Student: The target is a DinB-like domain-containing protein: MSSEMLKTYRDNLDLFIALAKAFDDDSANQTSADGQWSAAFVIHHVADGEMHFATRYFNALTIDNPPIIPFNEDVYPTVLNYQGRDWRNSLALIESIGNLVVAALTPISAEQWNATSIHPELGSVTLTQLITKACEHNFAHAQQLKDIKRA

The starting binder is: GLSPAERELDDRFNEVHSEFFEEGELTYNEYRREVKELLAEARAVAAAEAAAGEGISPDTRQLLLNLIFAAND

The two are predicted to dock like this:
Amino acid sequence: MSSEMLKTYRDNLDLFIALAKAFDDDSANQTSADGQWSAAFVIHHVADGEMHFATRYFNALTIDNPPIIPFNEDVYPTVLNYQGRDWRNSLALIESIGNLVVAALTPISAEQWNATSIHPELGSVTLTQLITKACEHNFAHAQQLKDIKRA
Amino acid sequence: GLSPAERELDDRFNEVHSEFFEEGELTYNEYRREVKELLAEARAVAAAEAAAGEGISPDTRQLLLNLIFAAND
């Protein structure tokens, strides 16, 4: 169960990375008429997301019932300067965090997969649930890159 | 257990989830819009039930949590 989710995490992140690598600087920075994120902004968002998710996994394993700090994605592009970022640096960060997460979580026990954290809206959530969210999040953004490429 | 209104929302959420994750029938933007609308509807149903003095059952709480989980980043 939980080792299956780690494999799904790896697979979904690899899918995202492969789709992101199909872009070049022109296509990655192409903006949409409706103010939808460019591929570069999606890549920056997934990198920031992986940083937040990895912290949540590690806190669940190292702190008793740690709080989860919500991630307000809507303000990140302007407040944290997505326009000034290099999307290839964000992609490299995604690769590195993915490798770190897999290495750190591969040997953990079934009890550790059930370690809990406290989300302000969701209440008690397990490490398994946290990585399940990351799997779905990264799959959804992979489809977002596919949608952008098709447009 | 879920009320009939909540059952319909749960059925619709499961359909939207399958359409996006398994069938590839929704774009990312369509999926996000559907999930946010379902969450808003679920919150309204839960609020009406609470105002009627019925309380929120464990099943209703789980439906809301599933939708919050799906809608949040």
């Amino acid at each position: 169960m939980s080792s299956e989710m780690l494999k799904t995490y790896r697979d979904n992140l690899d899918l995202f990375i492969a789709l992101a690598k199909a872009f070049d600087d022109d296509s990655a920075n192409q903006t949409s008429a409706d103010g939808q994120w460019s591929a570069a902004f999606v890549i920056h968002h997934v990198a920031d997301g992986e940083m937040h998710f990895a912290t949540r996994y590690f806190n669940a394993l190292t702190i008793d019932n740690p709080p989860i700090i919500p991630f307000n994605e809507d303000v990140y592009p302007t407040v944290l300067n997505y326009q000034g970022r290099d999307w290839r640096n964000s992609l490299a960060l995604i690769e590195s965090i993915g490798n770190l997460v897999v290495a750190a979580l591969t040997p953990i026990s079934a009890e550790q997969w059930n370690a809990t954290s406290i989300h302000p809206e969701l209440g008690s959530v397990t490490l398994t649930q946290l990585i399940t969210k990351a799997c779905e999040h990264n799959f959804a953004h992979a489809q977002q890159l596919k949608d952008i490429k098709r447009a | 257990g879920l009320s009939p209104a909540e059952r319909e929302l749960d059925d619709r959420f499961n359909e939207v989830h399958s359409e996006f994750f398994e069938e590839g029938e929704l774009t990312y933007n369509e999926y996000r819009r559907e999930v946010k609308e379902l969450l808003a509807e679920a919150r309204a149903v839960a609020a009406a039930e609470a105002a009627a003095g019925e309380g929120i059952s464990p099943d209703t709480r789980q439906l809301l949590l599933n939708l919050i989980f799906a809608a949040n980043d």

Tutor: All structures and binding outcomes here are computed predictions, not laboratory measurements.

Student: Is F21M/D73A beneficial, detrimental or neutral?

Tutor: Strongly detrimental, in the prediction. The binder's loop residue Asp73 hydrogen-bonds to target His45 and His137, which alanine cannot do. Met21 keeps the phenylalanine's partners, but the pose shifts, and either change could be responsible.

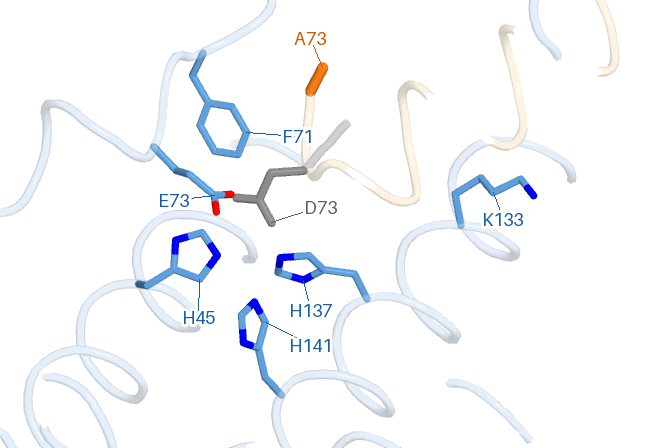
D73A near His45 and His137, with the old side chain gray, the new one orange and target residues blue. Each close-up shows one of several predicted models, with close polar atoms joined by dashes; only those that persist from model to model count as bonds in the text.

Student: Does T27H/L65W push affinity up or down?

Tutor: Predicted affinity goes far down. Binder His27 adds a hydrogen bond to target Asp147, and Trp65 reaches beyond target Leu122 to Val125, Gln129 and Lys133. However, the pose shifts and binder Asp73 loses target His45, perhaps to accommodate the bulk.

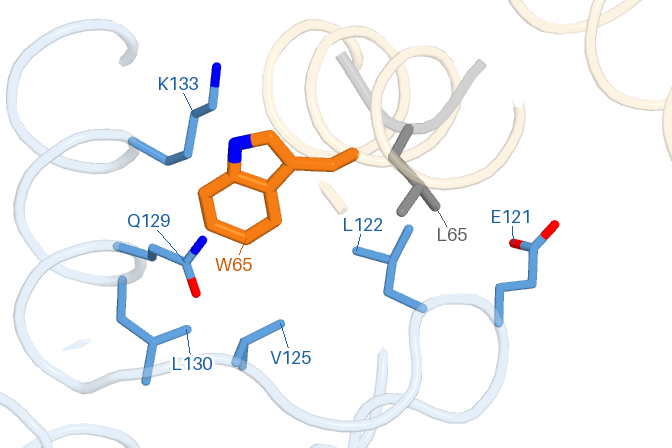
L65W beside target Leu122, Val125, Gln129 and Lys133.

Student: Is H17N/I68L a stronger or weaker binder than the working design?

Tutor: Weaker, as modelled. Binder position 17 loses its hydrogen bond to target Glu136, and Leu68 only grazes target Glu121 and Leu122, where isoleucine sits snugly.

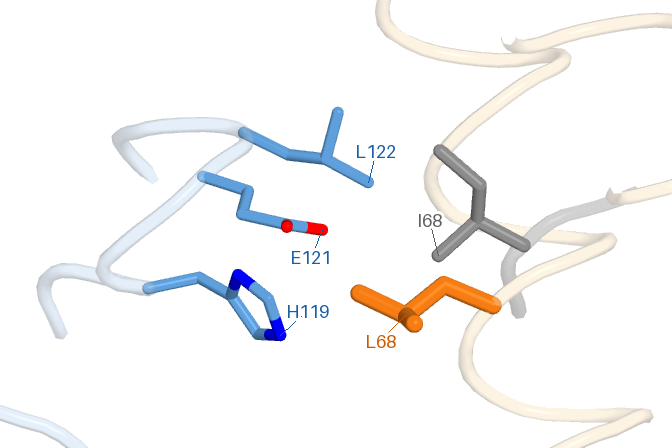
I68L beside target Glu121 and Leu122.

Student: Which label fits Y28Q/N72M?

Tutor: Severely detrimental, by prediction. Binder Tyr28, in helix 2, lies against target Ala140, His141 and Gln144, while binder Asn72 hydrogen-bonds through its backbone to target Lys133. The variant cannot be placed reliably, so its contacts are unknown.

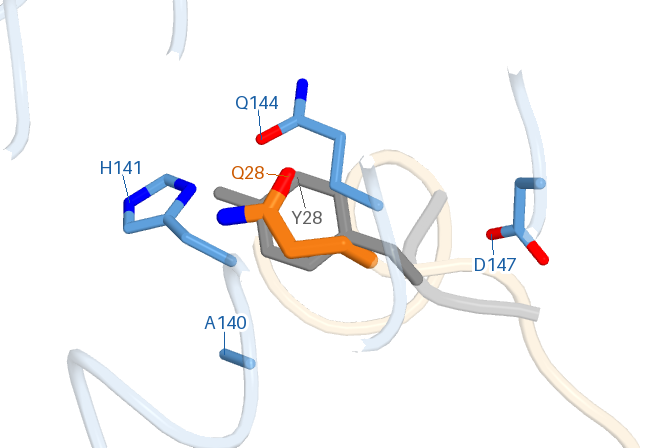
Y28Q with target Ala140, His141, Gln144 and Asp147.

Student: Which way does F13Y/D73P move affinity?

Tutor: Up, the prediction says, and this becomes the working design. Binder Pro73 trades aspartate's hydrogen bonds for packing against target Phe53, Phe71 and His137, plus a backbone bond to Arg56, in a shifted pose. A nonpolar ring plausibly suits this aromatic patch and removes repulsion from target Glu73. Binder Tyr13 makes only light contact, though its contribution isn't separated.

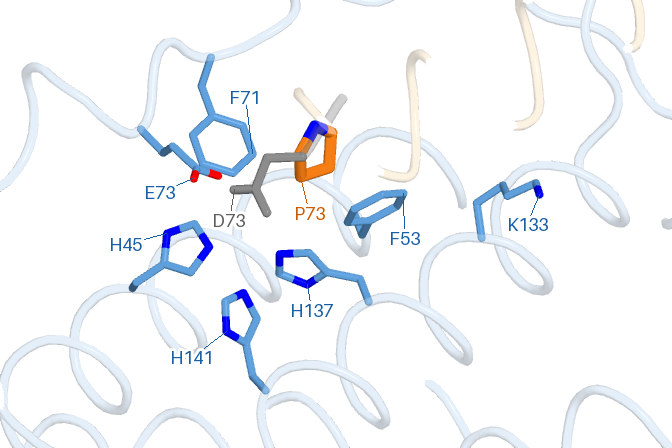
D73P among target Phe53, Phe71, Glu73 and His137.

Student: Is L64G/I68S stronger or weaker?

Tutor: It is expected to be weaker. In binder helix 3, Ser68 keeps target Leu122 but loses Glu121. Position 64 hardly meets the target either way, although glycine may loosen the helix.

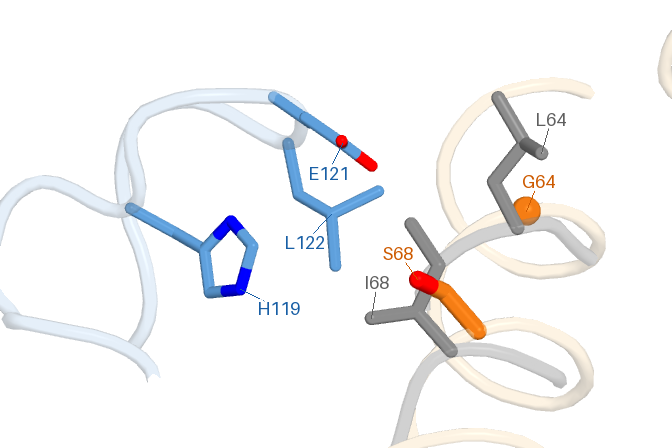
L64G/I68S near target Glu121 and Leu122.

Student: How would you label F21R/R43N?

Tutor: Very detrimental to predicted binding. Binder Arg21 still lies against target Glu136 and Phe139, but Asn43 loses arginine's salt bridge to target Glu121. Binder His17 also loses its hydrogen bond.

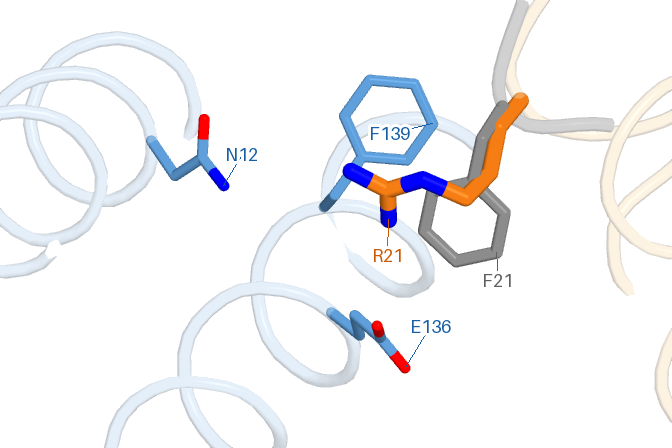
F21R beside target Glu136 and Phe139.

Student: Does affinity rise or fall with F20R/R32M?

Tutor: It falls in the prediction. Binder Phe20 covers Phe139, Ala140 and Gln143 on a target helix, and binder Arg32 forms a salt bridge with target Glu73. Neither replacement holds a lasting contact.

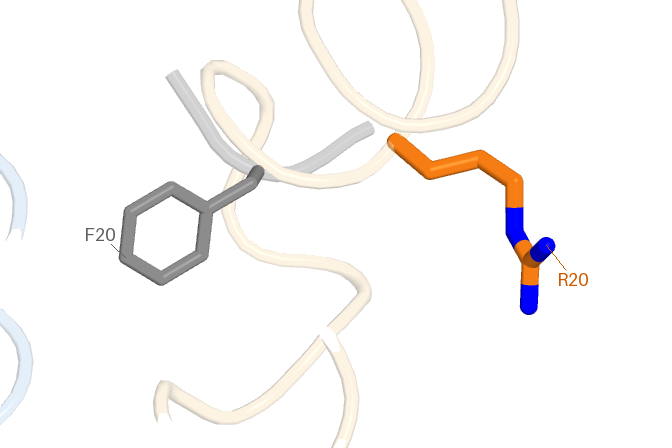
F20R, with the old binder overlaid on the new pose and no target residue near enough to draw.

Student: Does F21Y/Y31F bind more strongly or more weakly?

Tutor: More weakly, as computed. Binder Tyr21 gains a hydrogen bond to the backbone of target Glu136, but binder His17 loses its bond to that residue, and binder Phe20 leaves target Phe139. Binder position 31 also loses a faint contact with target Ala140.

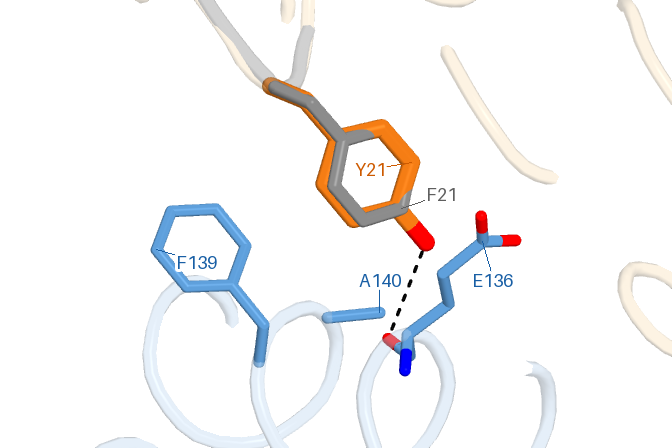
F21Y beside target Glu136, Phe139 and Ala140.

Student: Is H17Y/L64H beneficial, detrimental or neutral?

Tutor: Beneficial, in the prediction, so both changes join the working design. The contacts don't explain it: binder Tyr17 only brushes target Glu136, giving up histidine's hydrogen bond, and His64, like leucine, skims target Leu122.

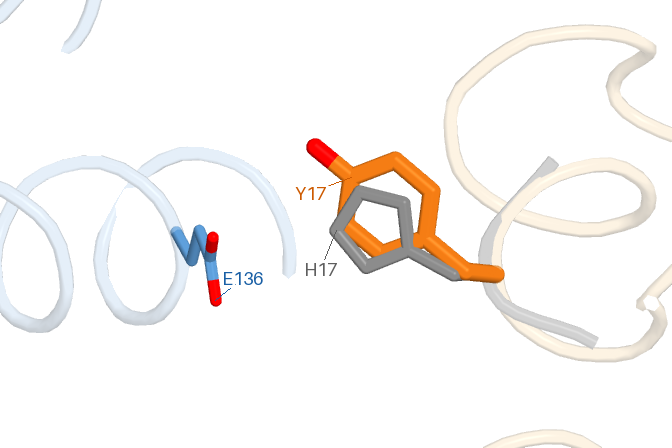
H17Y beside target Glu136.

Student: Does T60D/L65G send affinity up or down?

Tutor: Sharply down, as modelled. Binder Leu65 nestles against target Leu122, Gln129 and Lys133, and glycine has no side chain to fill that space. Binder Arg61 also loses its hydrogen bond to the target backbone. Position 60 stays off the interface.

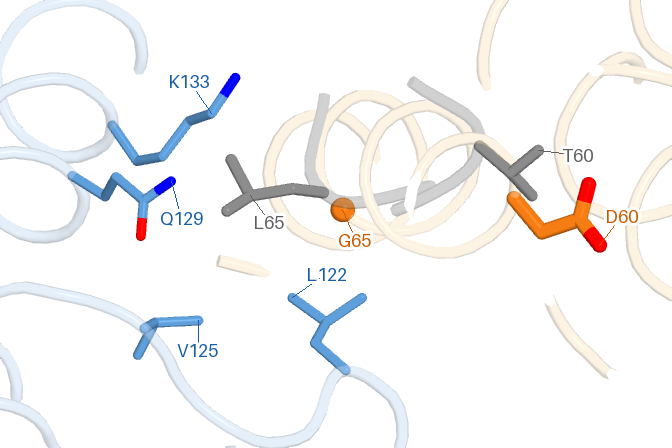
T60D/L65G with target Leu122, Gln129 and Lys133.

Student: Is V35T/A51E stronger or weaker than the working design?

Tutor: Neither; it is predicted to be about on par and isn't kept. Both positions are in binder helix 2, without consistent target contact before or after.

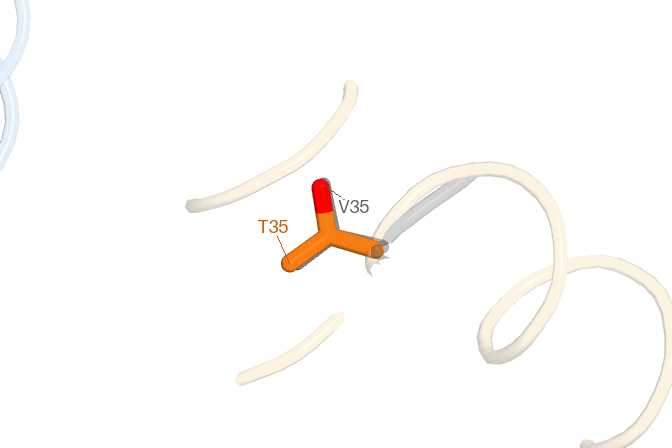
V35T, with no target residue near enough to draw.

Student: What is your label for R43K/I68V?

Tutor: Neutral, by prediction, so the working design stands. Binder Lys43 preserves the salt bridge to target Glu121, and Val68 retains target Leu122. Keeping the positive charge and a branched hydrophobic side chain seems sufficient.

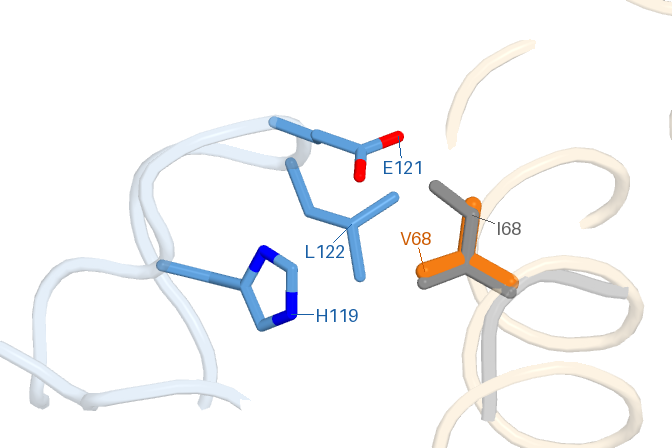
I68V beside target Glu121 and Leu122.

Student: Where does R43K/L65G take affinity?

Tutor: Far down, in the prediction. Binder Gly65 gives up leucine's packing, and binder Phe69 loses target Phe53 and Leu130. Lys43 makes no salt bridge this time, but it is tolerated in the previous round, so suspicion falls on glycine.

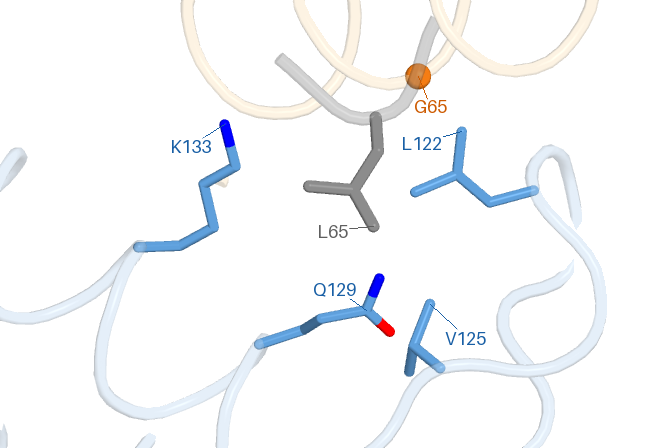
L65G near target Leu122, Gln129 and Lys133.

Student: Is A5L/L65G a stronger or weaker binder?

Tutor: Much weaker, as computed. Binder position 5 stays clear of the target, while Gly65 keeps just a trace of contact with target Leu122. Similar losses with three different partner changes strongly suggest that leucine matters here, for packing, helix stability or both.

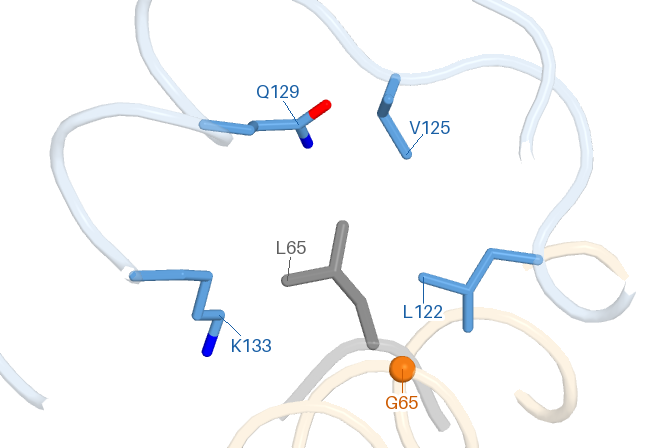
L65G with target Leu122, Val125, Gln129 and Lys133.

Student: How would you classify I68E/N72W?

Tutor: Highly detrimental to modelled binding. Binder Trp72 gains contacts with target Phe53, His119, Leu122 and Lys133, but Glu68 puts a negative charge beside target Glu121, and binder Arg32 and Arg43 lose their salt bridges. Repulsion, crowding or both may outweigh the added packing.

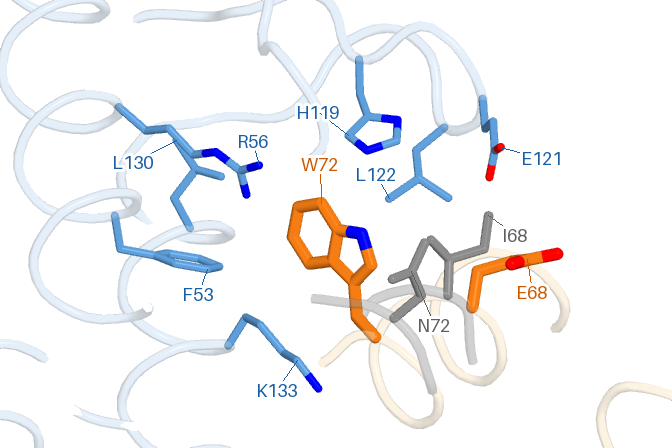
I68E/N72W among target Phe53, His119, Glu121 and Leu122.

Student: Does A51E/N72T push affinity up or down?

Tutor: Neither direction, the prediction suggests, and it isn't carried forward. Binder Asn72 only skims target Pro70 and Phe71, so threonine has little to lose, and position 51 remains out of contact.

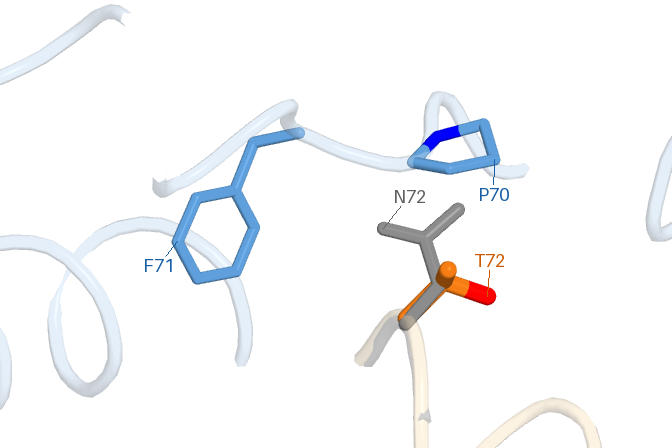
N72T near target Pro70 and Phe71.

Student: Is Y28H/R43N stronger or weaker?

Tutor: Weaker, as predicted. The smaller ring of binder His28 keeps target Ala140, Gln144 and the backbone bond to Asp147, but loses His141. Asn43 forfeits the salt bridge to target Glu121, so both changes may contribute.

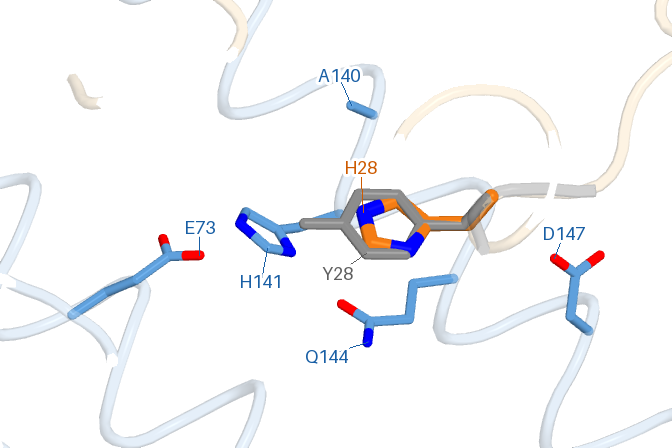
Y28H beside target Ala140, His141, Gln144 and Asp147.

Student: Is Y13K/R61W beneficial, detrimental or neutral?

Tutor: Strongly detrimental, in the prediction. Binder Trp61 keeps the hydrogen bond to the backbone of target Leu122 and adds packing there and against Val125 and Gln129. Binder Lys13 loses only faint contacts with target Lys133 and Glu136. That leaves so large a drop unexplained.

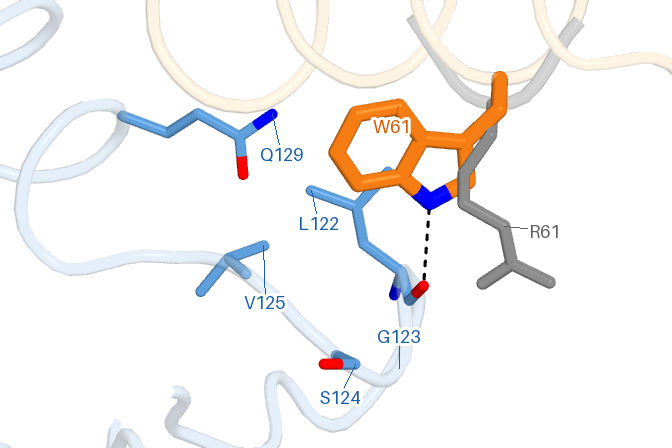
R61W beside target Leu122, Val125 and Gln129.

Student: Which design comes out best overall?

Tutor: The predictions favor F13Y/H17Y/L64H/D73P: GLSPAERELDDRYNEVYSEFFEEGELTYNEYRREVKELLAEARAVAAAEAAAGEGISPDTRQLHLNLIFAANP

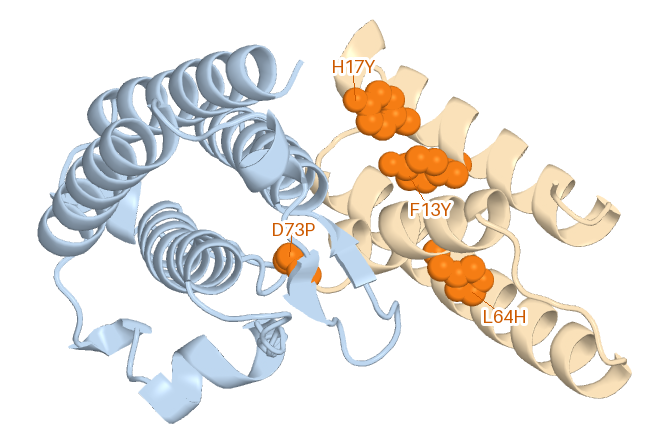
The final complex, with the target pale blue, the binder pale orange and the changed side chains as orange spheres.

Student: What does this target want from a binder?

Tutor: The predictions favor aromatic binder residues Phe20, Phe21 and Tyr28 along the target helix from Glu136 to Asp147. They also favor hydrophobic binder residues Leu65, Ile68 and Phe69 around target Leu122, with the firmest evidence for Leu65 and with valine tolerated at 68. Binder Pro73 appears to suit the patch at target Phe53 and His137, while positive charges at binder positions 32 and 43 pair with target Glu73 and Glu121.

Because the changes come in pairs, single-residue lessons are inferences. With that caution, the predictions favor avoiding glycine at binder position 65, serine or glutamate at 68, replacement of the rings at 20, 21 and 28, and tryptophan at 61, 65 or 72, even where it adds contacts.